Fitting a nanobody to a DUF7417 domain-containing protein

A tryptophan, set among helices that carry both oily and charged side chains, is the most distinctive residue of this site. The target is a DUF7417 domain-containing protein, possibly one domain of it, and the binder is a 113-residue nanobody. Structures and outcomes are computed, so calculation rather than measurement decides whether a change strengthens, weakens or preserves binding.

Target sequence: MTDSIEADEAPPKRHMTTLEACLICEGEKEADEATVLEAWAYLIRTGVVWSLQGFYGRTAADLIEGGTISRDGKVLV

Starting nanobody: DVQLQASGGGSVQAGGSLRLSCVASQNISDFDSVGWYRQVPGSQRERVALIIQNVRIYAGSVEGRFTISRDNAKNSIYLQMNNLKPEDSAVYYCRARGEPEYWGQGTQVTVSS

In silico complex, binder last:
């Protein structure tokens, strides 16, 4: 039984909820460096990062200005 | 009010090493991020290394050669600089960012060929 070729074109999105991303970004949930960056990227990509406490906006700005994460939420490093 | 005191700069030949230290007068564990920046006269200050939580972020030009760390018990931030190159010569500033942000006074690093 040969699988469909079409179904695997796009990689799945990170399986992260907004709550999980916030817990990782706040340090409440332990995660490796790559996962922490993806949590920040998720909050930037969804736009939620700008609606949360000031810590989120300040940190997101540092990550974007430093070229670590793009404005559309892609990890660049 | 938080004061940051940077030290450890100096003159070294290319290929050498230096370790920068930055001591804060209060707890650094509560800041959003801590980091090191550098500036040569006439240029914009650039980010060298940053710690956000457990994530260490480096400028591409220093990755693999520099290591940022912190010791919350000593309220200190460090930058271990290995395999130094003449283009690393600059005044290095530590930064603790929160509300408000604080900057160290700078420490000069000079790398000769």
């Amino acid at each position: 039984m040969t699988d469909s070729i079409e179904a695997d074109e796009a990689p799945p999105k990170r399986h992260m909820t907004t709550l999980e991303a916030c817990l990782i970004c706040e340090g409440e949930k332990e995660a490796d460096e790559a996962t922490v960056l993806e949590a920040w990227a998720y909050l930037i990509r969804t736009g939620v990062v700008w609606s949360l406490q000031g810590f989120y906006g300040r940190t997101a700005a540092d990550l974007i200005e430093g070229g670590t994460i793009s404005r559309d939420g892609k990890v660049l490093v | 009010d938080v004061q940051l005191q940077a030290s450890g700069g100096g003159s070294v030949q290319a290929g050498g090493s230096l370790r920068l230290s930055c001591v804060a007068s209060q707890n650094i564990s509560d800041f959003d991020s801590v980091g090191w920046y550098r500036q040569v006269p006439g240029s914009q200050r650039e980010r060298v290394a940053l710690i956000i939580q457990n994530v260490r972020i480096y400028a591409g030009s220093v990755e693999g050669r520099f290591t940022i760390s912190r010791d919350n018990a000593k309220n200190s931030i460090y930058l271990q600089m290995n395999n130094l190159k003449p283009e690393d010569s600059a005044v290095y500033y530590c930064r603790a960012r929160g509300e408000p942000e604080y900057w160290g006074q700078g420490t000069q690093v000079t790398v000769s060929s």

Numbering runs sequentially along each chain, without an antibody scheme. At the start, the binder's CDR2 loop hydrogen-bonds through Q53 to that tryptophan, target W40, and rests I52 on target T59 and L63. Binder D32 in CDR1 forms a salt bridge with target R58, as do binder R56 with target E33 and binder R97 with target D62. Each design is compared with the working design, the best so far, which is initially this starting nanobody.

1. Problem: What does S33D+G98Q, in the binder's CDR1 and CDR3, do? Solution: Predicted binding is weaker, and the pair is dropped. Binder S33 only grazes target D62, and binder G98 only grazes target R58. The variant has no reliable pose. Aspartate may be repelled by D62, or glutamine may crowd a spot suited to glycine, but the effects cannot be separated.

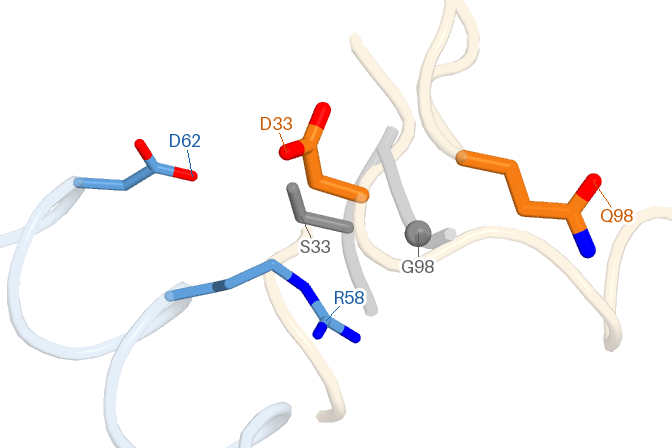
S33D+G98Q near target R58 and D62, with old side chains in gray, new ones in orange and target residues in blue. Here and below, any dashes link polar atoms that lie close in one sampled model; some don't hold up in repeat predictions, and the text doesn't count them.

2. Problem: How does the binder fare with Q53K in CDR2? Solution: Predicted affinity rises, and this becomes the working design. The glutamine hydrogen-bonds to target W40 and the target I24 backbone and leans on target C25. The lysine instead lies against target E26 and F55. Its long hydrocarbon stem plausibly suits the aromatic ring and its charge the nearby acid, although no salt bridge appears. The whole pose shifts too: binder I52 trades target L63 for F55, binder Y37 gains a hydrogen bond to target D62, and binder N54 loses its bond to the target A31 backbone.

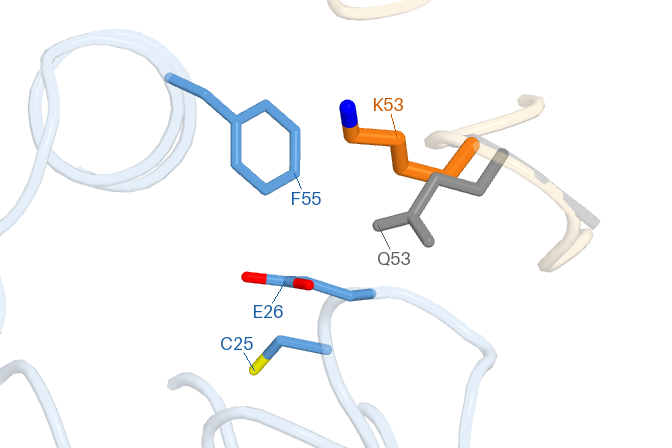
Q53K with target C25, E26 and F55, the old binder laid onto the new pose.

3. Problem: What follows from L50V+R56N, both in the binder's CDR2? Solution: Computed binding goes down, so neither is kept. Binder L50 lightly touches target D62 and L63, whereas the shorter valine makes no lasting contact. Binder R56 now only skims target E33, and asparagine does the same. Lost reach at position 50 is a possible cause, though such faint contacts explain little.

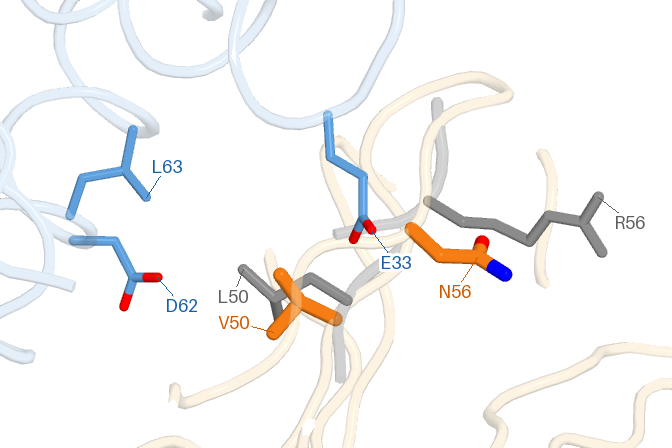
L50V+R56N with target E33, D62 and L63.

4. Problem: What happens with L50R alone? Solution: The predicted effect is strongly negative, and leucine stays. Its light touch on target D62 and L63 gives way to a complex that cannot be placed with confidence. Arginine might seem a natural partner for D62, but the position probably lacks room for a long, charged side chain.

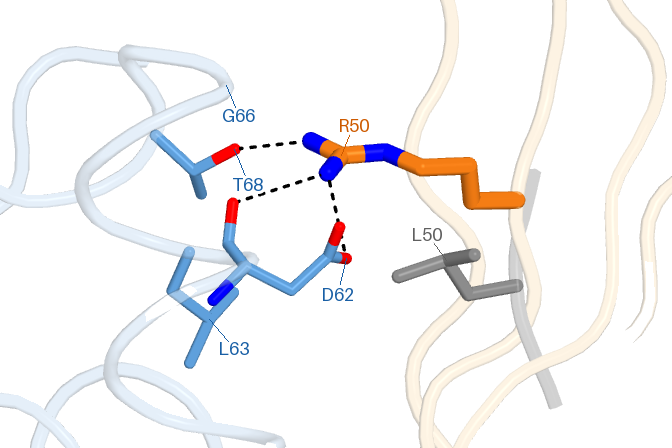
L50R with target D62, L63, G66 and T68.

5. Problem: How does V55A+R56A in the binder's CDR2 compare? Solution: This design is predicted to bind better, and both alanines are carried forward. Binder A55 rests against target V36 as the valine does, and binder A56 brushes target E33 as the arginine does. Elsewhere, binder I52 regains target L63, while binder Y37 loses its hydrogen bond to target D62. Shedding bulk may let the loop settle more snugly, though neither substitution can take the credit alone.

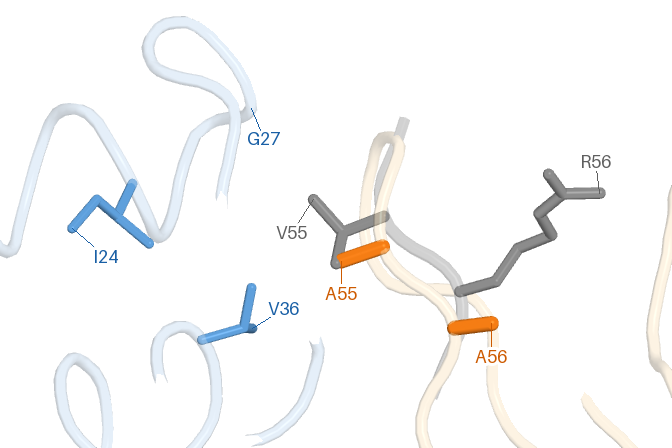
V55A+R56A with target I24, G27 and V36.

6. Problem: What is the effect of K53Q+Y58N in the binder's CDR2? Solution: Predicted affinity falls sharply, and the working design stands. Beforehand, binder K53 lies on target E26 and F55, and the backbone of binder Y58 hydrogen-bonds to target E33. Afterward, no trustworthy pose emerges. Undoing the favorable substitution of design 2 probably contributes, but the asparagine may as well.

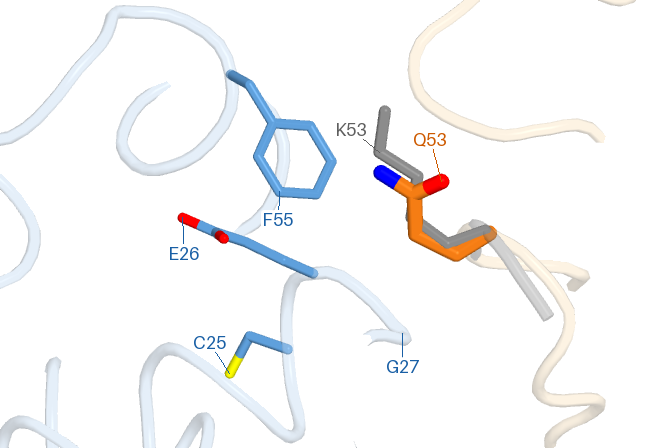
K53Q with target C25, E26, G27 and F55.

7. Problem: Where does D32W+I52D, in the binder's CDR1 and CDR2, lead? Solution: Predicted binding is far weaker, and both are discarded. Binder D32 touches target F55 and pairs with target R58, while binder I52 nestles among target W40, F55, T59 and L63. The variant's placement is uncertain. Tryptophan cannot form the salt bridge, and aspartate would bring charge into a largely hydrophobic patch, so either could be responsible.

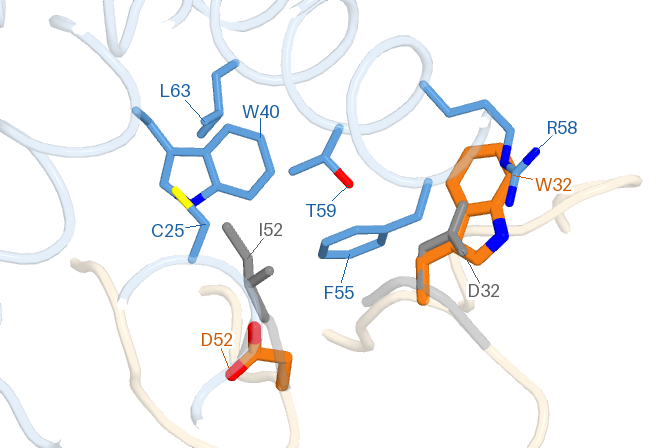
D32W+I52D laid onto the earlier design's pose, with target C25, W40, F55, R58, T59 and L63.

8. Problem: What does N54T in the binder's CDR2 do? Solution: Computed binding is essentially unchanged, so asparagine remains. Both side chains just brush target G27. In this pose the position appears peripheral enough to accept either small polar residue.

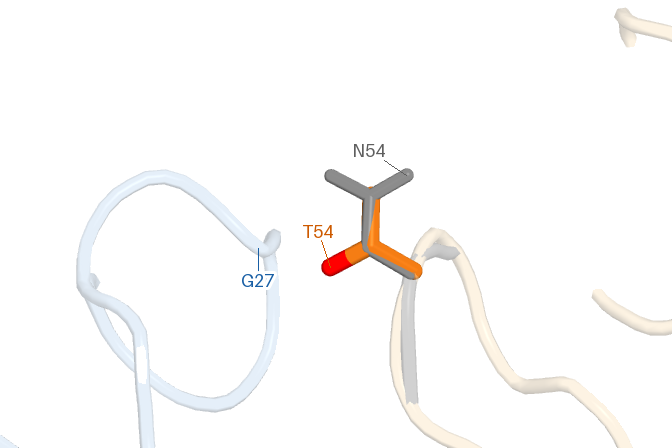
N54T beside target G27.

9. Problem: How does the binder respond to K53N+I57L in CDR2? Solution: It is predicted to bind much worse, and the pair is left behind. Binder K53 contacts target E26 and F55, and binder I57 sits against target L37, but the variant yields no dependable pose. Asparagine lacks lysine's reach and charge, while leucine branches differently from isoleucine. Their shares of the loss are unknown.

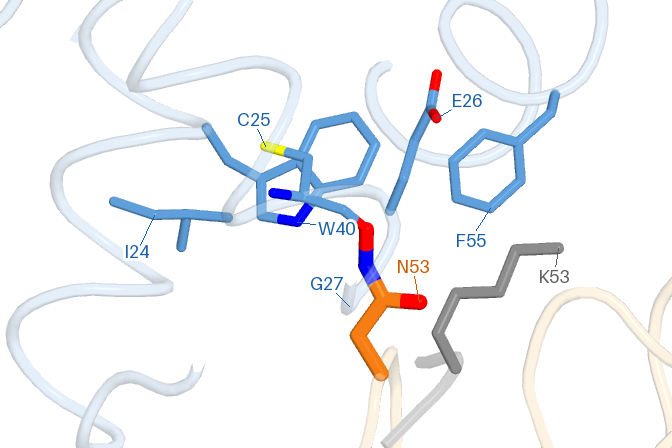
K53N with target I24, C25, E26, G27, W40 and F55.

10. Problem: What comes of Y58V+R97S, in the binder's CDR2 and CDR3? Solution: The predicted effect is negative, and neither is adopted. Valine keeps the hydrogen bond from binder position 58 to target E33, since that bond uses the backbone. Binder R97 lies against target D62, which the short serine hardly reaches. Losing a long, positive side chain beside an acid may matter, but valine's part is not isolated.

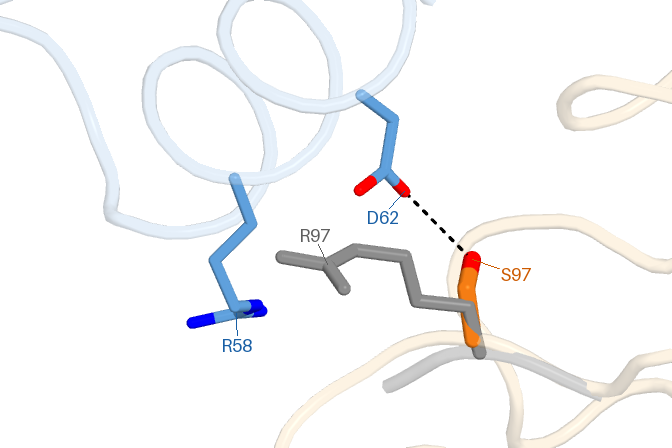
R97S with target R58 and D62.

11. Problem: How does R95K in the binder's CDR3 compare? Solution: Predicted affinity holds about level, and arginine is retained. Both residues form a salt bridge with target D62, suggesting that positive charge matters more here than the exact side chain. Binder R47 also gains contact with target T68, while binder E101 comes near the like-charged target D62.

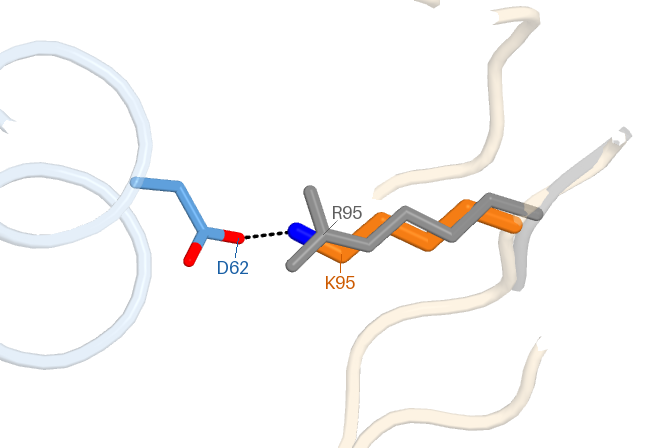
R95K with target D62.

12. Problem: What happens with A56I+R95P, in the binder's CDR2 and CDR3? Solution: Computed binding goes down steeply, so the working design is unchanged. Isoleucine, like alanine, scarcely meets target E33. Proline removes the salt bridge from binder position 95 to target D62. Binder Y58 also loses its backbone bond to target E33, and binder R97 slips off D62. The missing charge is a likely cause, though proline's rigidity or isoleucine's bulk may add to it.

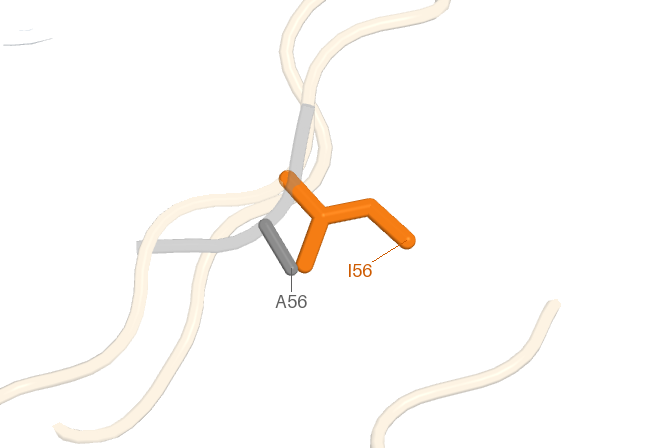
A56I, with no target residue close enough to be drawn.

13. Problem: What is the effect of S33P in the binder's CDR1? Solution: Predicted binding is much weaker, and serine stays. The serine has no persistent target contact, whereas proline presses on target R58 and T59. Binder Y37 and L50 also gain contacts with target D62. However, binder D32 exchanges its salt bridge with target R58 for a backbone hydrogen bond. Proline may reshape the loop, at a cost that the added contacts do not repay.

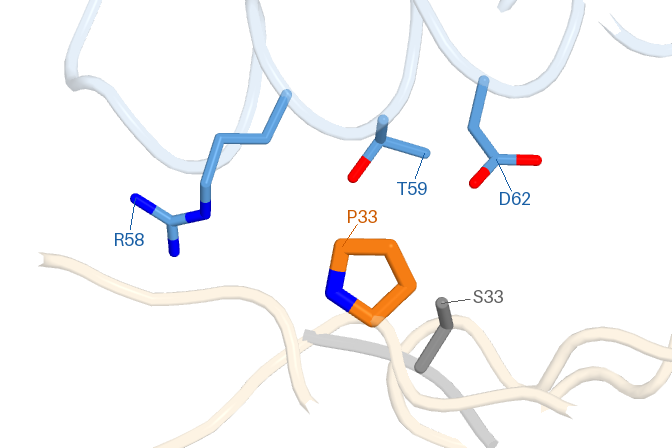
S33P with target R58, T59 and D62.

14. Problem: What follows from Y58D+P100G, in the binder's CDR2 and CDR3? Solution: The predicted effect is positive, making this the working design. Binder D58 keeps the backbone bond to target E33, despite bringing a like charge close. Neither proline nor glycine at binder position 100 holds on to the target. New backbone hydrogen bonds join binder A59 to target E33 and binder G98 to target R58. Binder E63 no longer sits near the like-charged target E33, and binder R97 leaves target D62. A more flexible CDR3 might permit the G98 bond, but neither substitution is tested alone.

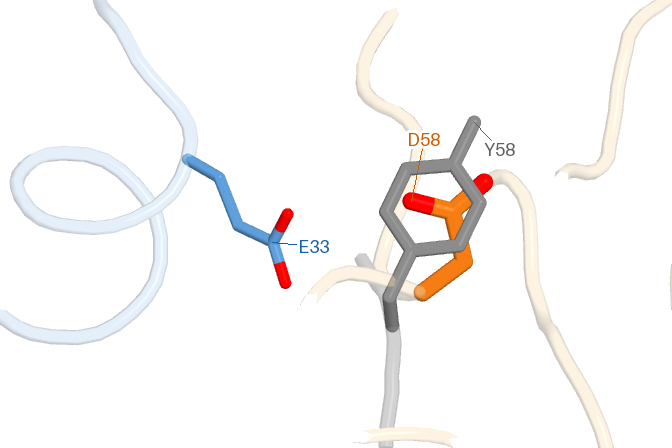
Y58D beside target E33.

15. Problem: How does I28V+N54T, in the binder's CDR1 and CDR2, fare? Solution: Predicted affinity falls, and the pair is set aside. Binder position 28 has no stable target contact with either residue. Threonine spreads the faint touch on target G27 to target I24, C25, E26 and V36. Meanwhile, binder I52 loses target F55 and L63, and binder K53 loses target E26. That looser packing seems to outweigh a new hydrogen bond from binder S33 to target D62.

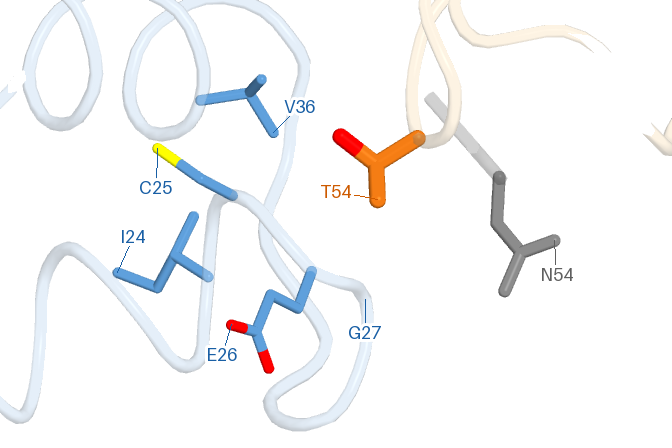
N54T with target I24, C25, E26, G27 and V36.

16. Problem: What does the binder's I28V do by itself? Solution: The predicted effect is neutral, and isoleucine is kept. Neither side chain engages the target steadily. The loss in design 15 therefore seems to come from N54T in this newer background, or from the combination, since threonine makes little difference in design 8.

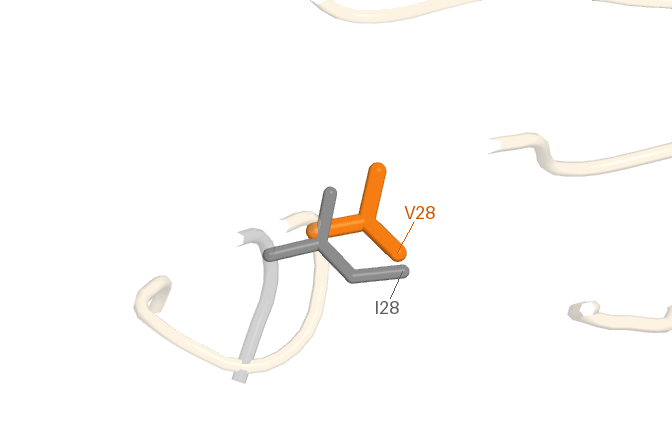
I28V, with no target residue near enough to be drawn.

17. Problem: What results from L50G+K53F in the binder's CDR2? Solution: The variant is predicted to bind far worse and is not kept. Binder L50 grazes target L63 and binder K53 lies along target E26 and F55, but the new complex has no credible pose. Glycine may leave a cavity, and phenylalanine offers a rigid, neutral ring beside an acid. Either could explain the loss.

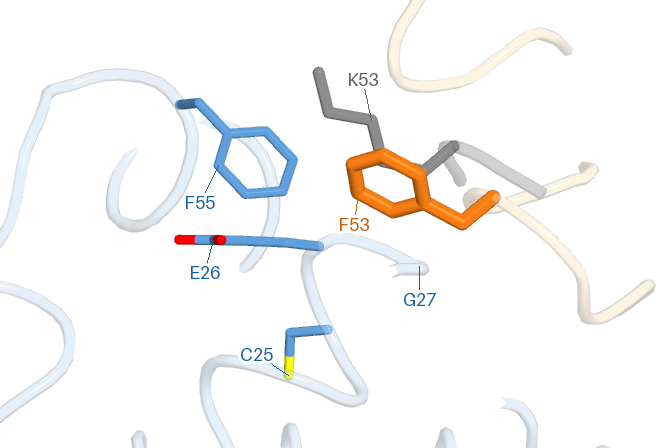
K53F with target C25, E26, G27 and F55.

The best overall is design 14, carrying Q53K+V55A+R56A+Y58D+P100G. Its predicted binding is far stronger than the starting nanobody's, and its interface is modelled with moderate confidence.

Final nanobody: DVQLQASGGGSVQAGGSLRLSCVASQNISDFDSVGWYRQVPGSQRERVALIIKNAAIDAGSVEGRFTISRDNAKNSIYLQMNNLKPEDSAVYYCRARGEGEYWGQGTQVTVSS

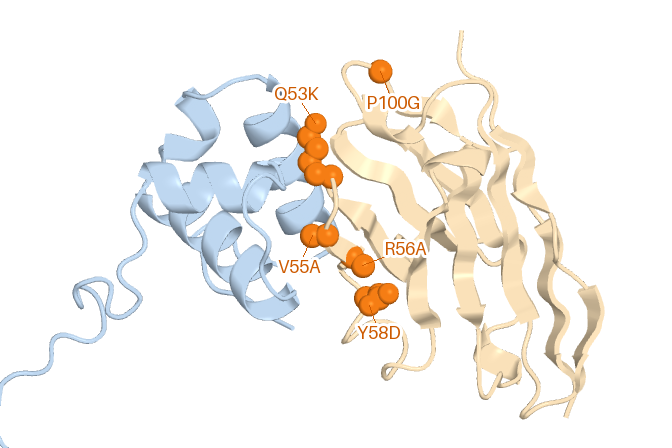
The final complex, with the target in pale blue, the binder in pale orange and the side chains that differ from the start as orange spheres.

What does this target want from a binder? The predictions favor a hydrophobic center, with binder I52 against target W40, F55, T59 and L63. Beside it, they favor a long, positive K53 along target E26 and F55, a small A55 on target V36, and an aliphatic I57 on target E33 and L37. Around this center they favor complementary charges: an acid at binder position 32 for target R58, and arginine or lysine at binder position 95 for target D62. Binder R97 and the G98 backbone also meet target R58, the backbones of binder D58 and A59 hold target E33, and framework R47 reaches target D62, G66 and T68.

The predictions argue most directly against arginine at binder position 50 and proline at 33. Paired substitutions suggest, less certainly, avoiding charge at 52, shortening L50, replacing K53, or removing the charges at 32 and 95. Extra contacts are not favored when they come at the expense of the central packing or the salt bridges.